# Editing a nanobody against a Bacteroidota response regulatory domain-containing protein

Target sequence: MAHILVVEDNEIMQKLVAAILEREGHTVTVAPNGKEGLDLLSVPEPPYDLIIADIMMPYANGFEILNKVNKSEGRRIPVIIVSNLSNEQMVLEGFQLGAADYVTKPIMAGELLLRVKRLLNSH

Starting nanobody, numbered sequentially along its chain: EVQLVESGGGLVQPGRSLTLSCAASGFRVRDYPLGWYRQAPGKQRELVAAIAPIVSAEADSVKGRFTISRDNAKNSIYLQMNSLRPEDTALYYCAAFNDYTSRQYWGQGTQVTVSS

Computed backbone of the complex, before any changes:
């Protein structure tokens, strides 16, 4: 069981990703955009064990989430970035910024859960 | 070309049931996230149910009364609405989200009116 922050701007995807993770016993907080995601991370000890963030969002993208977490003086929270397959350079940049893994769009529940499980077991 | 066509709306008395249908073309419903939204006059549109290949969820406001489902052979999704209330009166639309392109497609909607 973990507390997972999901940063996602599409309402259908927000609901579905939350449902996938909650069915596995995780607690989910949804940030509907990057700015709210950054605001939630701007506390001394964010309560999240894992962050799942879309790379491409209107106000603050997934790279800004990565940079915030990577430069934190507190514990490091693993970040899964979400991207489509046509953005190989963005995926490589995400890993260079410290992403723990990535999930390609369209998001498949089995793949997401496998990667979440692996990261939570490693940390 | 993506098209979504809703049907099944109408006038019903409180406490009764309706089933909405959304027939899709141009893509397979089994491969994409879809949802039902509703918008009452003077209110913001709200998502009431969502479905993907192996997961579905309903909004808390309709949980236990509404159920989303999918029929892959008919390339359609459905919204079963039980125990209808006057506050469920709204225009209901089907939406499909292409997660790869981040584009959302909408139907034209079907009206549900619940009145005594």
């Amino acid at each position: 069981m973990a507390h997972i922050l999901v940063v996602e701007d599409n309402e259908i995807m927000q609901k579905l990703v939350a449902a996938i993770l909650e069915r596995e016993g995780h607690t989910v907080t949804v940030a509907p955009n990057g700015k709210e995601g950054l605001d939630l991370l701007s506390v001394p000890e964010p309560p999240y064990d894992l962050i799942i963030a879309d790379i491409m969002m209107p106000y603050a993208n997934g790279f800004e989430i990565l940079n915030k977490v990577n430069k934190s003086e507190g514990r490091r929270i693993p970040v899964i970035i979400v991207s489509n397959l046509s953005n190989e350079q963005m995926v490589l940049e995400g890993f260079q910024l410290g992403a723990a893994d990535y999930v390609t769009k369209p998001i498949m529940a089995g793949e997401l859960l496998l990667r979440v499980k692996r990261l939570l077991n490693s940390h | 070309e993506v098209q979504l066509v809703e049907s099944g709306g109408g006038l019903v008395q409180p406490g009764r049931s309706l089933t909405l249908s959304c027939a899709a073309s141009g893509f397979r419903v089994r491969d994409y996230p879809l949802g039902w939204y509703r918008q009452a006059p003077g209110k913001q549109r709200e998502l009431v149910a969502a479905i993907a290949p192996i997961v579905s969820a309903e909004a808390d406001s309709v949980k236990g009364r509404f159920t989303i489902s999918r029929d892959n052979a008919k390339n359609s999704i459905y919204l079963q609405m039980n125990s209808l209330r006057p506050e469920d009166t709204a225009l209901y639309y089907c939406a499909a989200f292409n997660d790869y392109t981040s584009r959302q497609y909408w139907g034209q909607g079907t009206q549900v009116t619940v009145s005594s």

All structures and binding effects here are computed predictions, and none was measured experimentally.

## Tyr100 to Phe and Ser102 to Ala

In the binder's CDR3 loop, Tyr100 rests on target Pro106 and makes a backbone hydrogen bond to target Asn84, while Ser102 grazes target Lys105. What happens when both lose their hydroxyls?

Result: The variant ranks far worse, so the start remains the current lead. No reliable binding pose emerges, leaving the cause unclear.

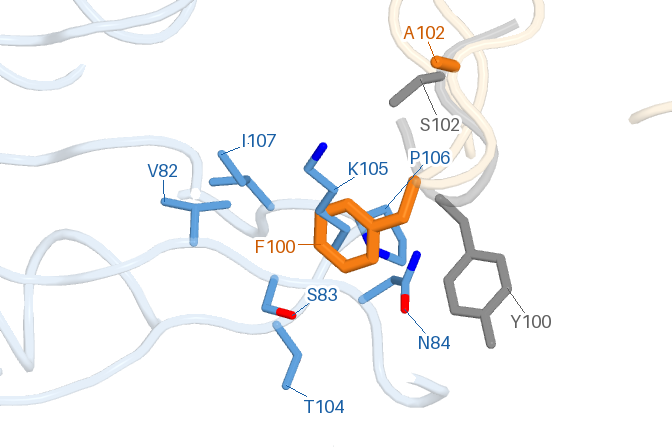
Tyr100 to Phe and Ser102 to Ala, overlaid on the earlier pose, with old side chains gray, new ones orange and target residues, including Asn84, Lys105 and Pro106, blue. The close-ups each come from a single predicted structure, whose polar contacts are dashed; the text counts only contacts that most of the models share.

## Gly35 to Ser

Binder Gly35, in CDR1, just reaches target Ile12. How does a small polar side chain fare here?

Result: It is far inferior by the score, and the binder cannot be placed with confidence. The position may need glycine's minimal size or backbone freedom.

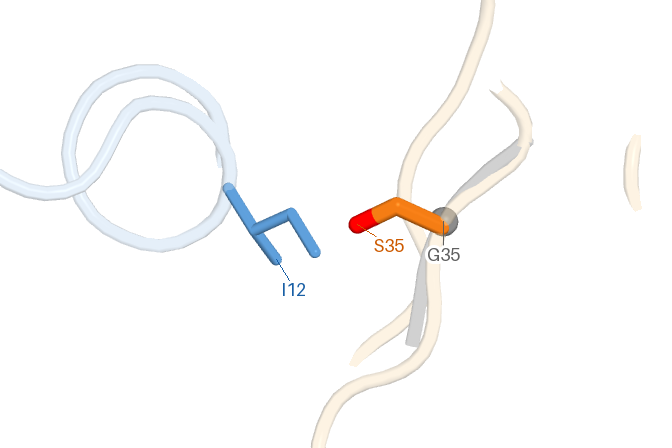
Gly35 to Ser, overlaid on the earlier pose beside target Ile12.

## Pro33 to Ala

Binder Pro33, in CDR1, lies against Met13 and Leu16 on a target helix. What follows from replacing its ring with a methyl group?

Result: This variant ranks better and becomes the current lead. Ala33 only brushes target Ile12, Met13 and Leu16. Binder Val55 gains contact with target Leu16, while binder Tyr100 leaves target Pro106. A smaller residue may let the binder settle more comfortably against the helix.

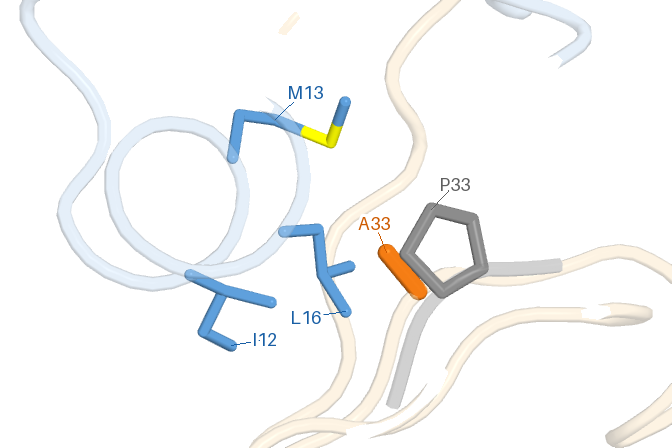
Pro33 to Ala beside target Ile12, Met13 and Leu16.

## Phe97 to Tyr

Binder Phe97, in CDR3, contacts target Asn10 and Met13. Does adding a hydroxyl to its ring matter?

Result: Tyr97 is superior by the score and is carried forward. It touches the same residues, so the contacts do not explain the gain.

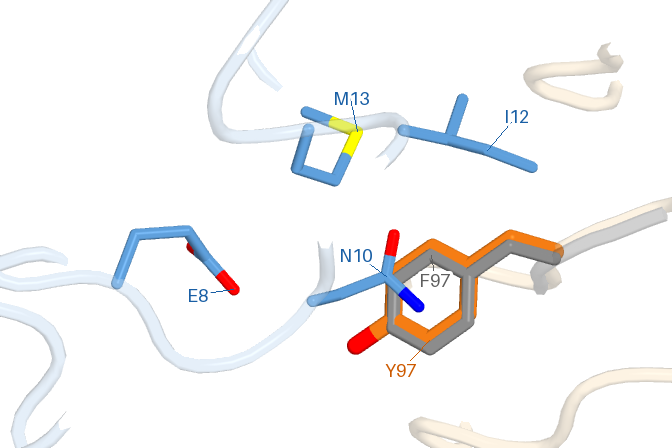
Phe97 to Tyr among target Glu8, Asn10, Ile12 and Met13.

## Ala50 to Trp and Ala52 to Leu

In the binder's CDR2, Ala50 sits against target Lys15 and Leu16, and Ala52 against that same leucine. How do larger hydrophobic residues compare?

Result: The pair ranks far worse and is dropped. Trp50 keeps only Lys15, and Leu52 stays on Leu16. Binder Ser102 gains a hydrogen bond to target Lys105, but binder Val55 loses target Leu16 and Ile20, and binder Ser56 loses its backbone bond to target Arg23. The added bulk probably pushes CDR2 off the helix.

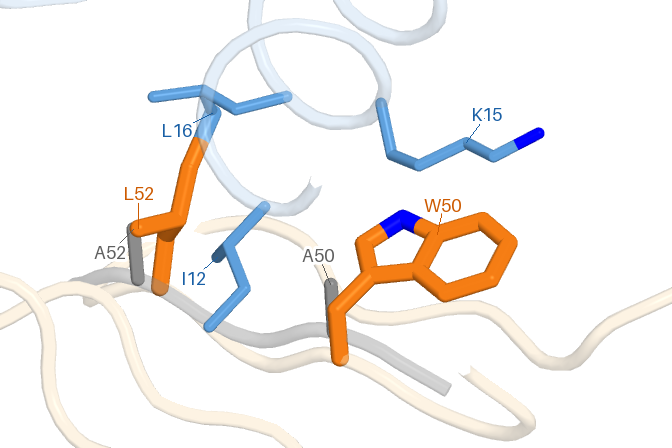
Ala50 to Trp and Ala52 to Leu near target Ile12, Lys15 and Leu16.

## Ala50 to Ile and Gln104 to Ser

Binder Ala50 meets target Lys15 and Leu16, and Gln104 in CDR3 hydrogen-bonds to target Asn10. What if the first grows and the second shortens?

Result: By the score, this is far inferior to the current lead, and it yields no dependable pose. Crowding at position 50 or lost reach at 104 could be responsible.

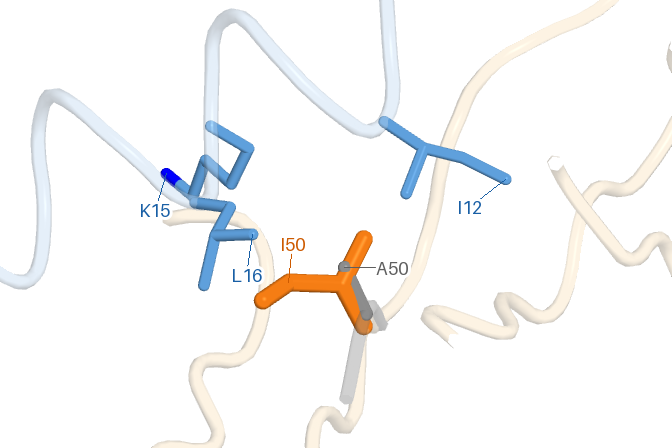
Ala50 to Ile with target Ile12, Lys15 and Leu16.

## Ala33 to Tyr

Binder Ala33 lightly touches target Ile12, Met13 and Leu16. What does an aromatic ring do here?

Result: The variant ranks worse, and Ala33 stays. Tyr33 presses on target Met13 and Leu16 and hydrogen-bonds to the backbone of target Ile107, but binder Val55 loses Leu16. Since alanine outranks both proline and tyrosine, small size seems to matter more here than direct contact.

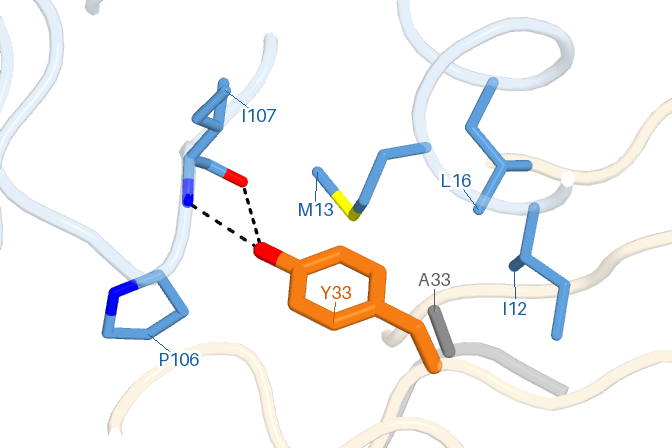
Ala33 to Tyr beside target Met13, Leu16 and Ile107.

## Asp99 to Gln and Tyr100 to Ile

In CDR3, binder Asp99 contacts target Met13, Lys105 and Pro106 and hydrogen-bonds to the backbone of target Ile107. Binder Tyr100 bonds through its backbone to target Asn84. How do a neutral amide and an aliphatic side chain compare?

Result: They rank better, and both enter the current lead. Gln99 keeps Met13, Pro106 and the Ile107 bond, while Ile100 takes over the Lys105 contact and gives up the Asn84 bond. Binder Ala52 loosens from target Leu16. Glutamine may be easier to bury than a charged aspartate, and isoleucine may suit lysine's hydrocarbon stem, but their effects cannot be separated.

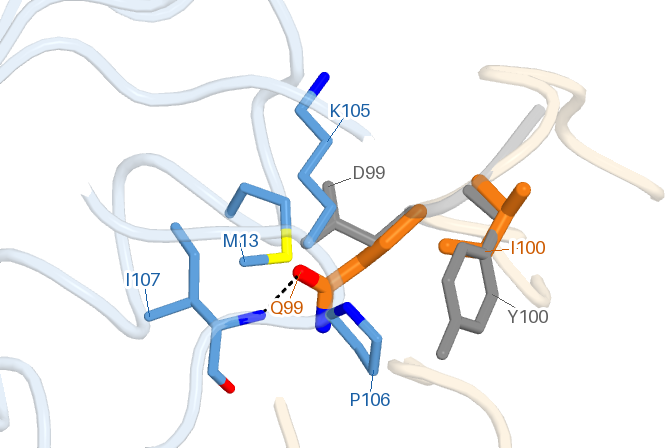
Asp99 to Gln and Tyr100 to Ile with target Met13, Lys105, Pro106 and Ile107.

## Ala52 to Phe and Gln104 to Phe

Binder Ala52 now only skims target Leu16, while binder Gln104 hydrogen-bonds to target Asn10. What comes of phenylalanine at both positions?

Result: Far inferior by the score, this variant is set aside. The binder adopts a different pose, with Phe52 on target Val91, Phe95, Ala99, Asp101 and Tyr102, and Phe104 on target Phe95. One or both rings may fit the original site poorly.

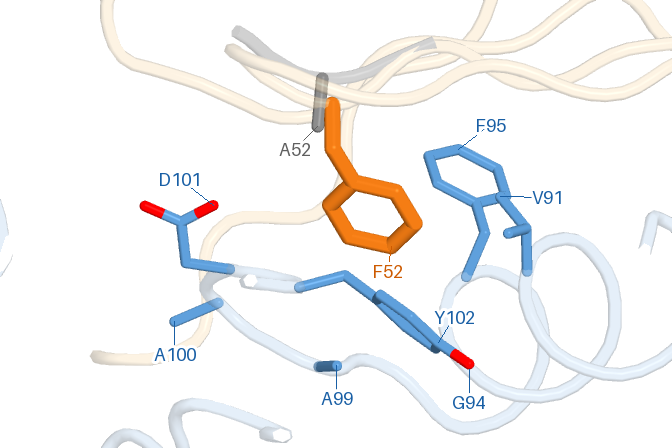
Ala52 to Phe near target Val91, Phe95 and Tyr102, with the old binder overlaid on the new pose.

## Leu34 to Phe and Ala52 to Gly

Binder Leu34, in CDR1, grazes target Ile12, as binder Ala52 does target Leu16. What if one grows and the other shrinks?

Result: The ranking is about the same, and neither edit is kept. Both contacts remain faint, which may explain the tolerance, although binder Val55 loses target Leu16.

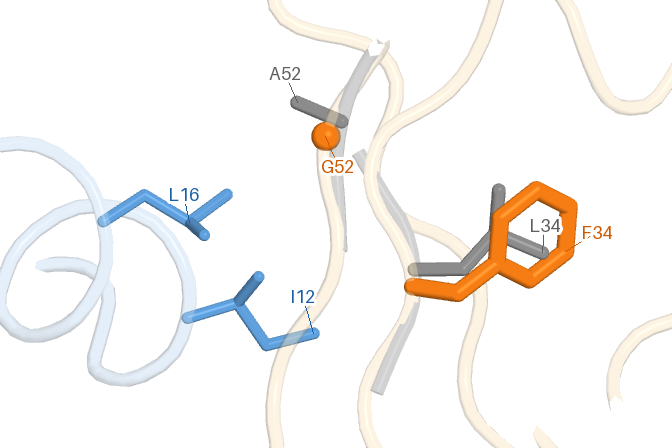
Leu34 to Phe and Ala52 to Gly near target Ile12 and Leu16.

## Tyr32 to Met

Binder Tyr32, in CDR1, has no consistent contact with the target. Does a flexible methionine change anything?

Result: The variant ranks about level with the current lead, which stands. Met32 finds no lasting partner either.

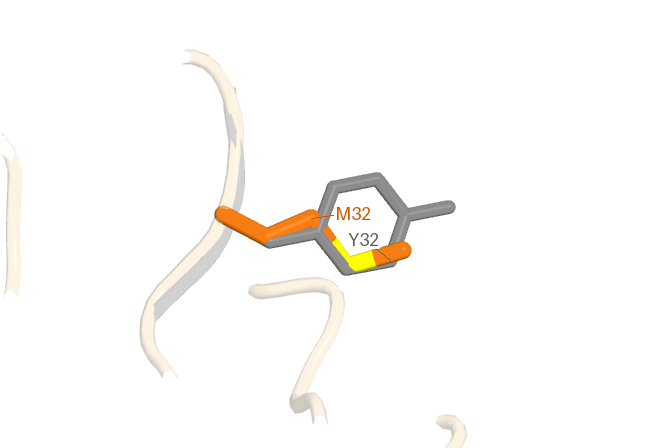
Tyr32 to Met, with no target residue close enough to draw.

## Gln99 to Leu and Gln104 to Asp

Binder Gln99 lies on target Met13 and Pro106 and bonds to the backbone of target Ile107. Binder Gln104 bonds to target Asn10. What happens without these two amides?

Result: The variant ranks far worse, so both glutamines stay. Leu99 keeps the packing, but its nonpolar side chain cannot form the Ile107 bond. Asp104 still bonds to Asn10, and binder Ile100 loses target Lys105. The missing bond is a plausible cause, though the new charge may also contribute.

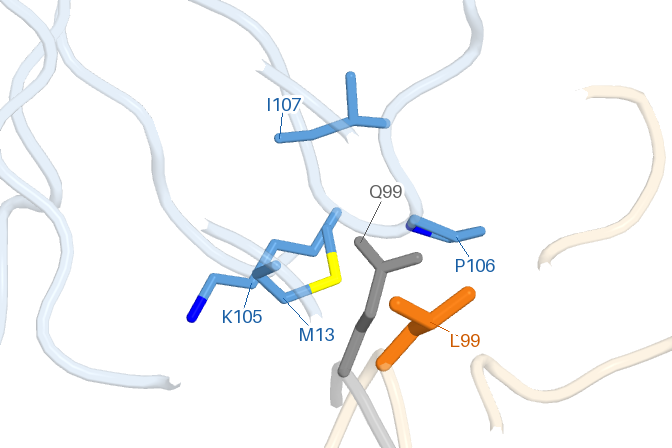
Gln99 to Leu beside target Met13, Lys105, Pro106 and Ile107.

## Pro53 to Gly and Ile54 to Pro

In the binder's CDR2, Pro53 has no stable target contact, and Ile54 leans on target Ala109. How does a glycine-proline pair compare?

Result: It is superior by the score and joins the current lead. Neither new residue holds a target contact, and binder Val55 loses target Leu16. The contacts do not account for the gain, which may come from a more favorable loop shape.

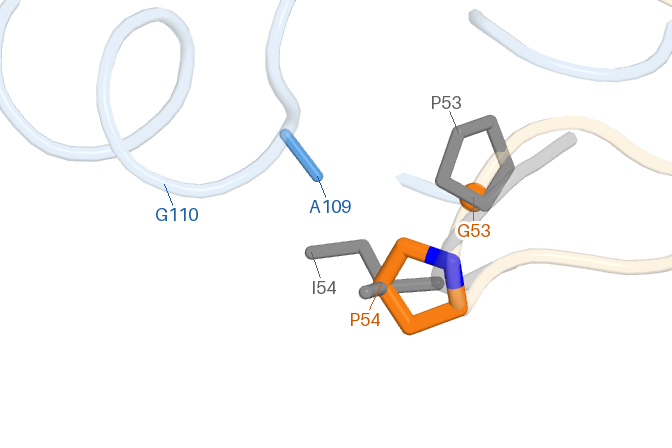
Pro53 to Gly and Ile54 to Pro near target Ala109 and Gly110.

## Gln99 to Val

In the current lead, Gln99 touches target Met13, Lys105 and Pro106 and bonds to the backbone of target Ile107. What does a short, branched side chain do?

Result: Valine ranks worse and is not kept. It retains the packing and makes a backbone hydrogen bond to Lys105, but loses the Ile107 bond. Leucine lost it too, suggesting that a polar tip matters here.

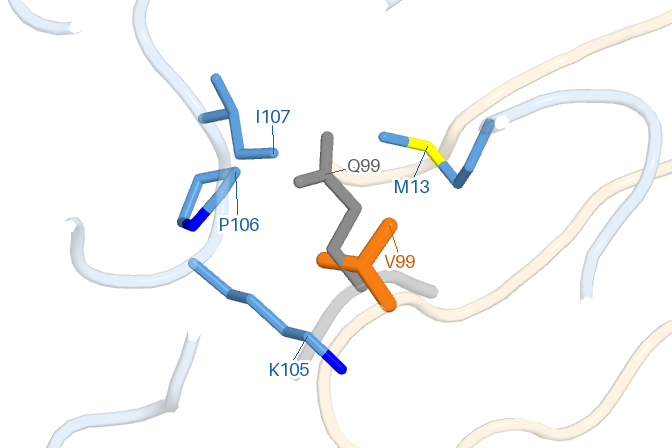
Gln99 to Val among target Met13, Lys105, Pro106 and Ile107.

## Ala50 to Tyr

Binder Ala50 still rests on target Lys15 and Leu16. How does tyrosine fare as the only edit?

Result: It is far inferior by the score, and alanine stays. Tyr50 contacts target Lys15, Leu16 and Ala19 and bonds to the Lys15 backbone, while binder Ala52 and Val55 gain Leu16. However, Val55 loses target Ile20, and binder Ala57 and Glu58 lose Lys15. As with tryptophan, bulk appears to displace the neighboring CDR2 contacts.

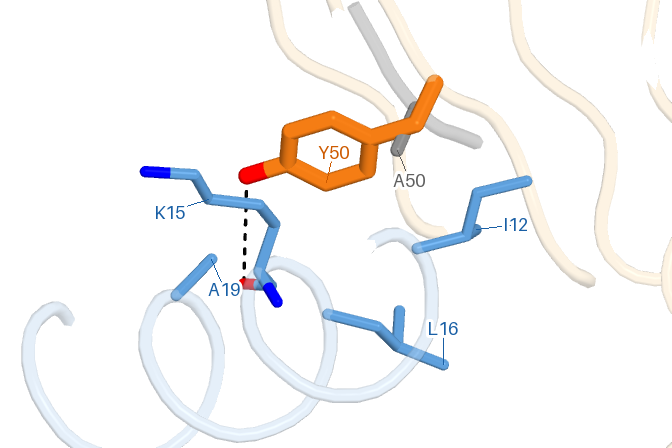
Ala50 to Tyr against target Lys15, Leu16 and Ala19.

## Arg30 to Ile and Ile100 to Leu

Binder Arg30, in CDR1, has no regular target partner. In the current lead, Ile100 touches target Lys105 and makes a backbone bond to target Asn84. What do these two edits change?

Result: The ranking hardly moves, and the current lead stands. Ile30 finds no partner and Leu100 keeps both interactions, so either aliphatic shape seems acceptable at position 100.

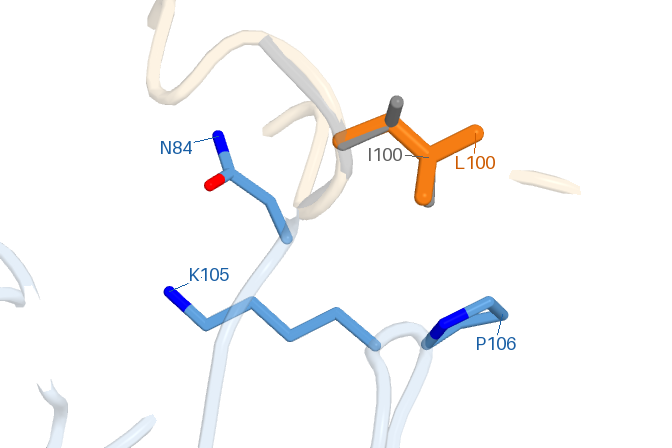
Ile100 to Leu with target Asn84, Lys105 and Pro106.

## Arg28 to Thr

Binder Arg28, in CDR1, makes no persistent target contact. Does removing its charge matter?

Result: The two designs are roughly equal by the score, and Arg28 stays. Thr28 does not engage the target either, probably because it lies outside the interface.

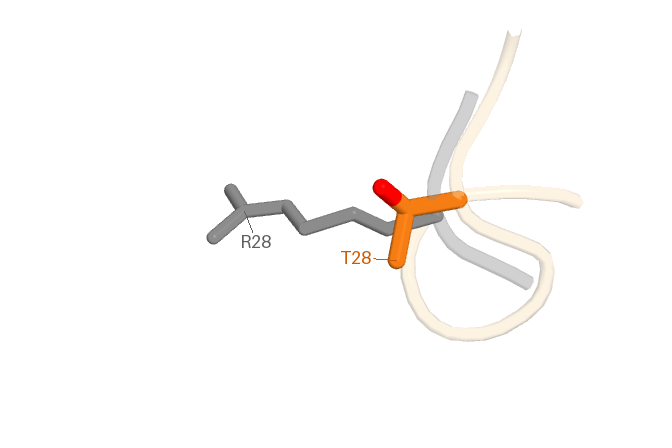
Arg28 to Thr, with no target residue near enough to show.

## Glu58 to Val

Binder Glu58, in CDR2, hydrogen-bonds through its backbone to target Lys15. What follows from a nonpolar replacement?

Result: The variant ranks about the same and is not adopted. Val58 keeps the bond, presumably because a backbone interaction does not need the acidic side chain.

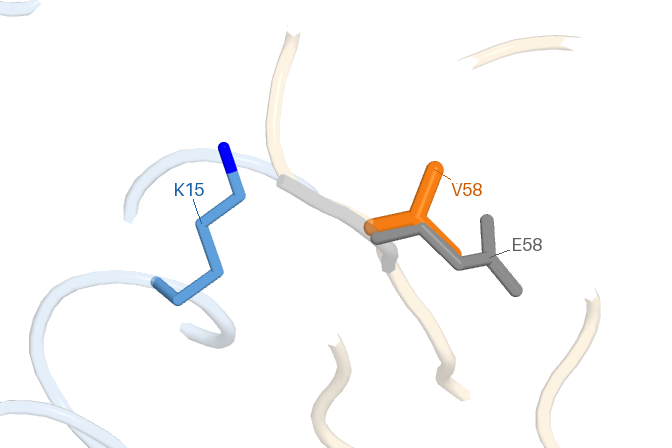
Glu58 to Val beside target Lys15.

## The final design and what the target favors

The best design carries Pro33 to Ala, Pro53 to Gly, Ile54 to Pro, Phe97 to Tyr, Asp99 to Gln and Tyr100 to Ile. It ranks far better than the start, and its interface is predicted with confidence.

Final sequence: EVQLVESGGGLVQPGRSLTLSCAASGFRVRDYALGWYRQAPGKQRELVAAIAGPVSAEADSVKGRFTISRDNAKNSIYLQMNSLRPEDTALYYCAAYNQITSRQYWGQGTQVTVSS

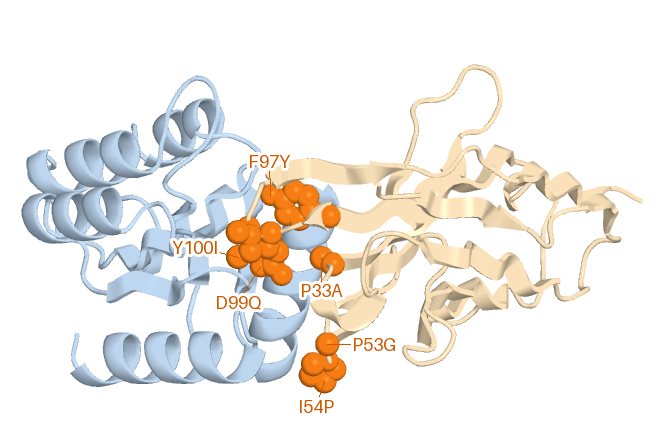
The whole final complex, with the target pale blue, the binder pale orange and side chains that differ from the start as orange spheres.

The predictions favor a binder that lies close along the target helix running from Glu11 to Arg23. Binder framework residues Tyr37 and Leu47 cover target Glu11 and Ile12, with Tyr37 hydrogen-bonding to Glu11. In CDR2, Ala50, Val55 and Ala57 supply compact nonpolar contacts to target Lys15, Leu16 and Ile20, while the backbones of binder Ser56 and Glu58 bond to target Arg23 and Lys15.

In CDR3, the predictions favor tyrosine at 97 against target Asn10 and Met13, and a polar side chain at 99 that reaches the backbone of target Ile107. Glutamine there ranks best, paired with an aliphatic residue at 100 against target Lys105. Binder Gln104 bonds to target Asn10 and seems worth keeping, though it is only ever replaced alongside another edit.

Elsewhere on the binder, they favor alanine at 33 and 50, glycine at 35, a small residue at 52 and glycine-proline at 53 and 54. They disfavor a purely nonpolar residue at 99 and bulk facing the helix, where a large side chain can gain contacts of its own while costing its neighbors theirs.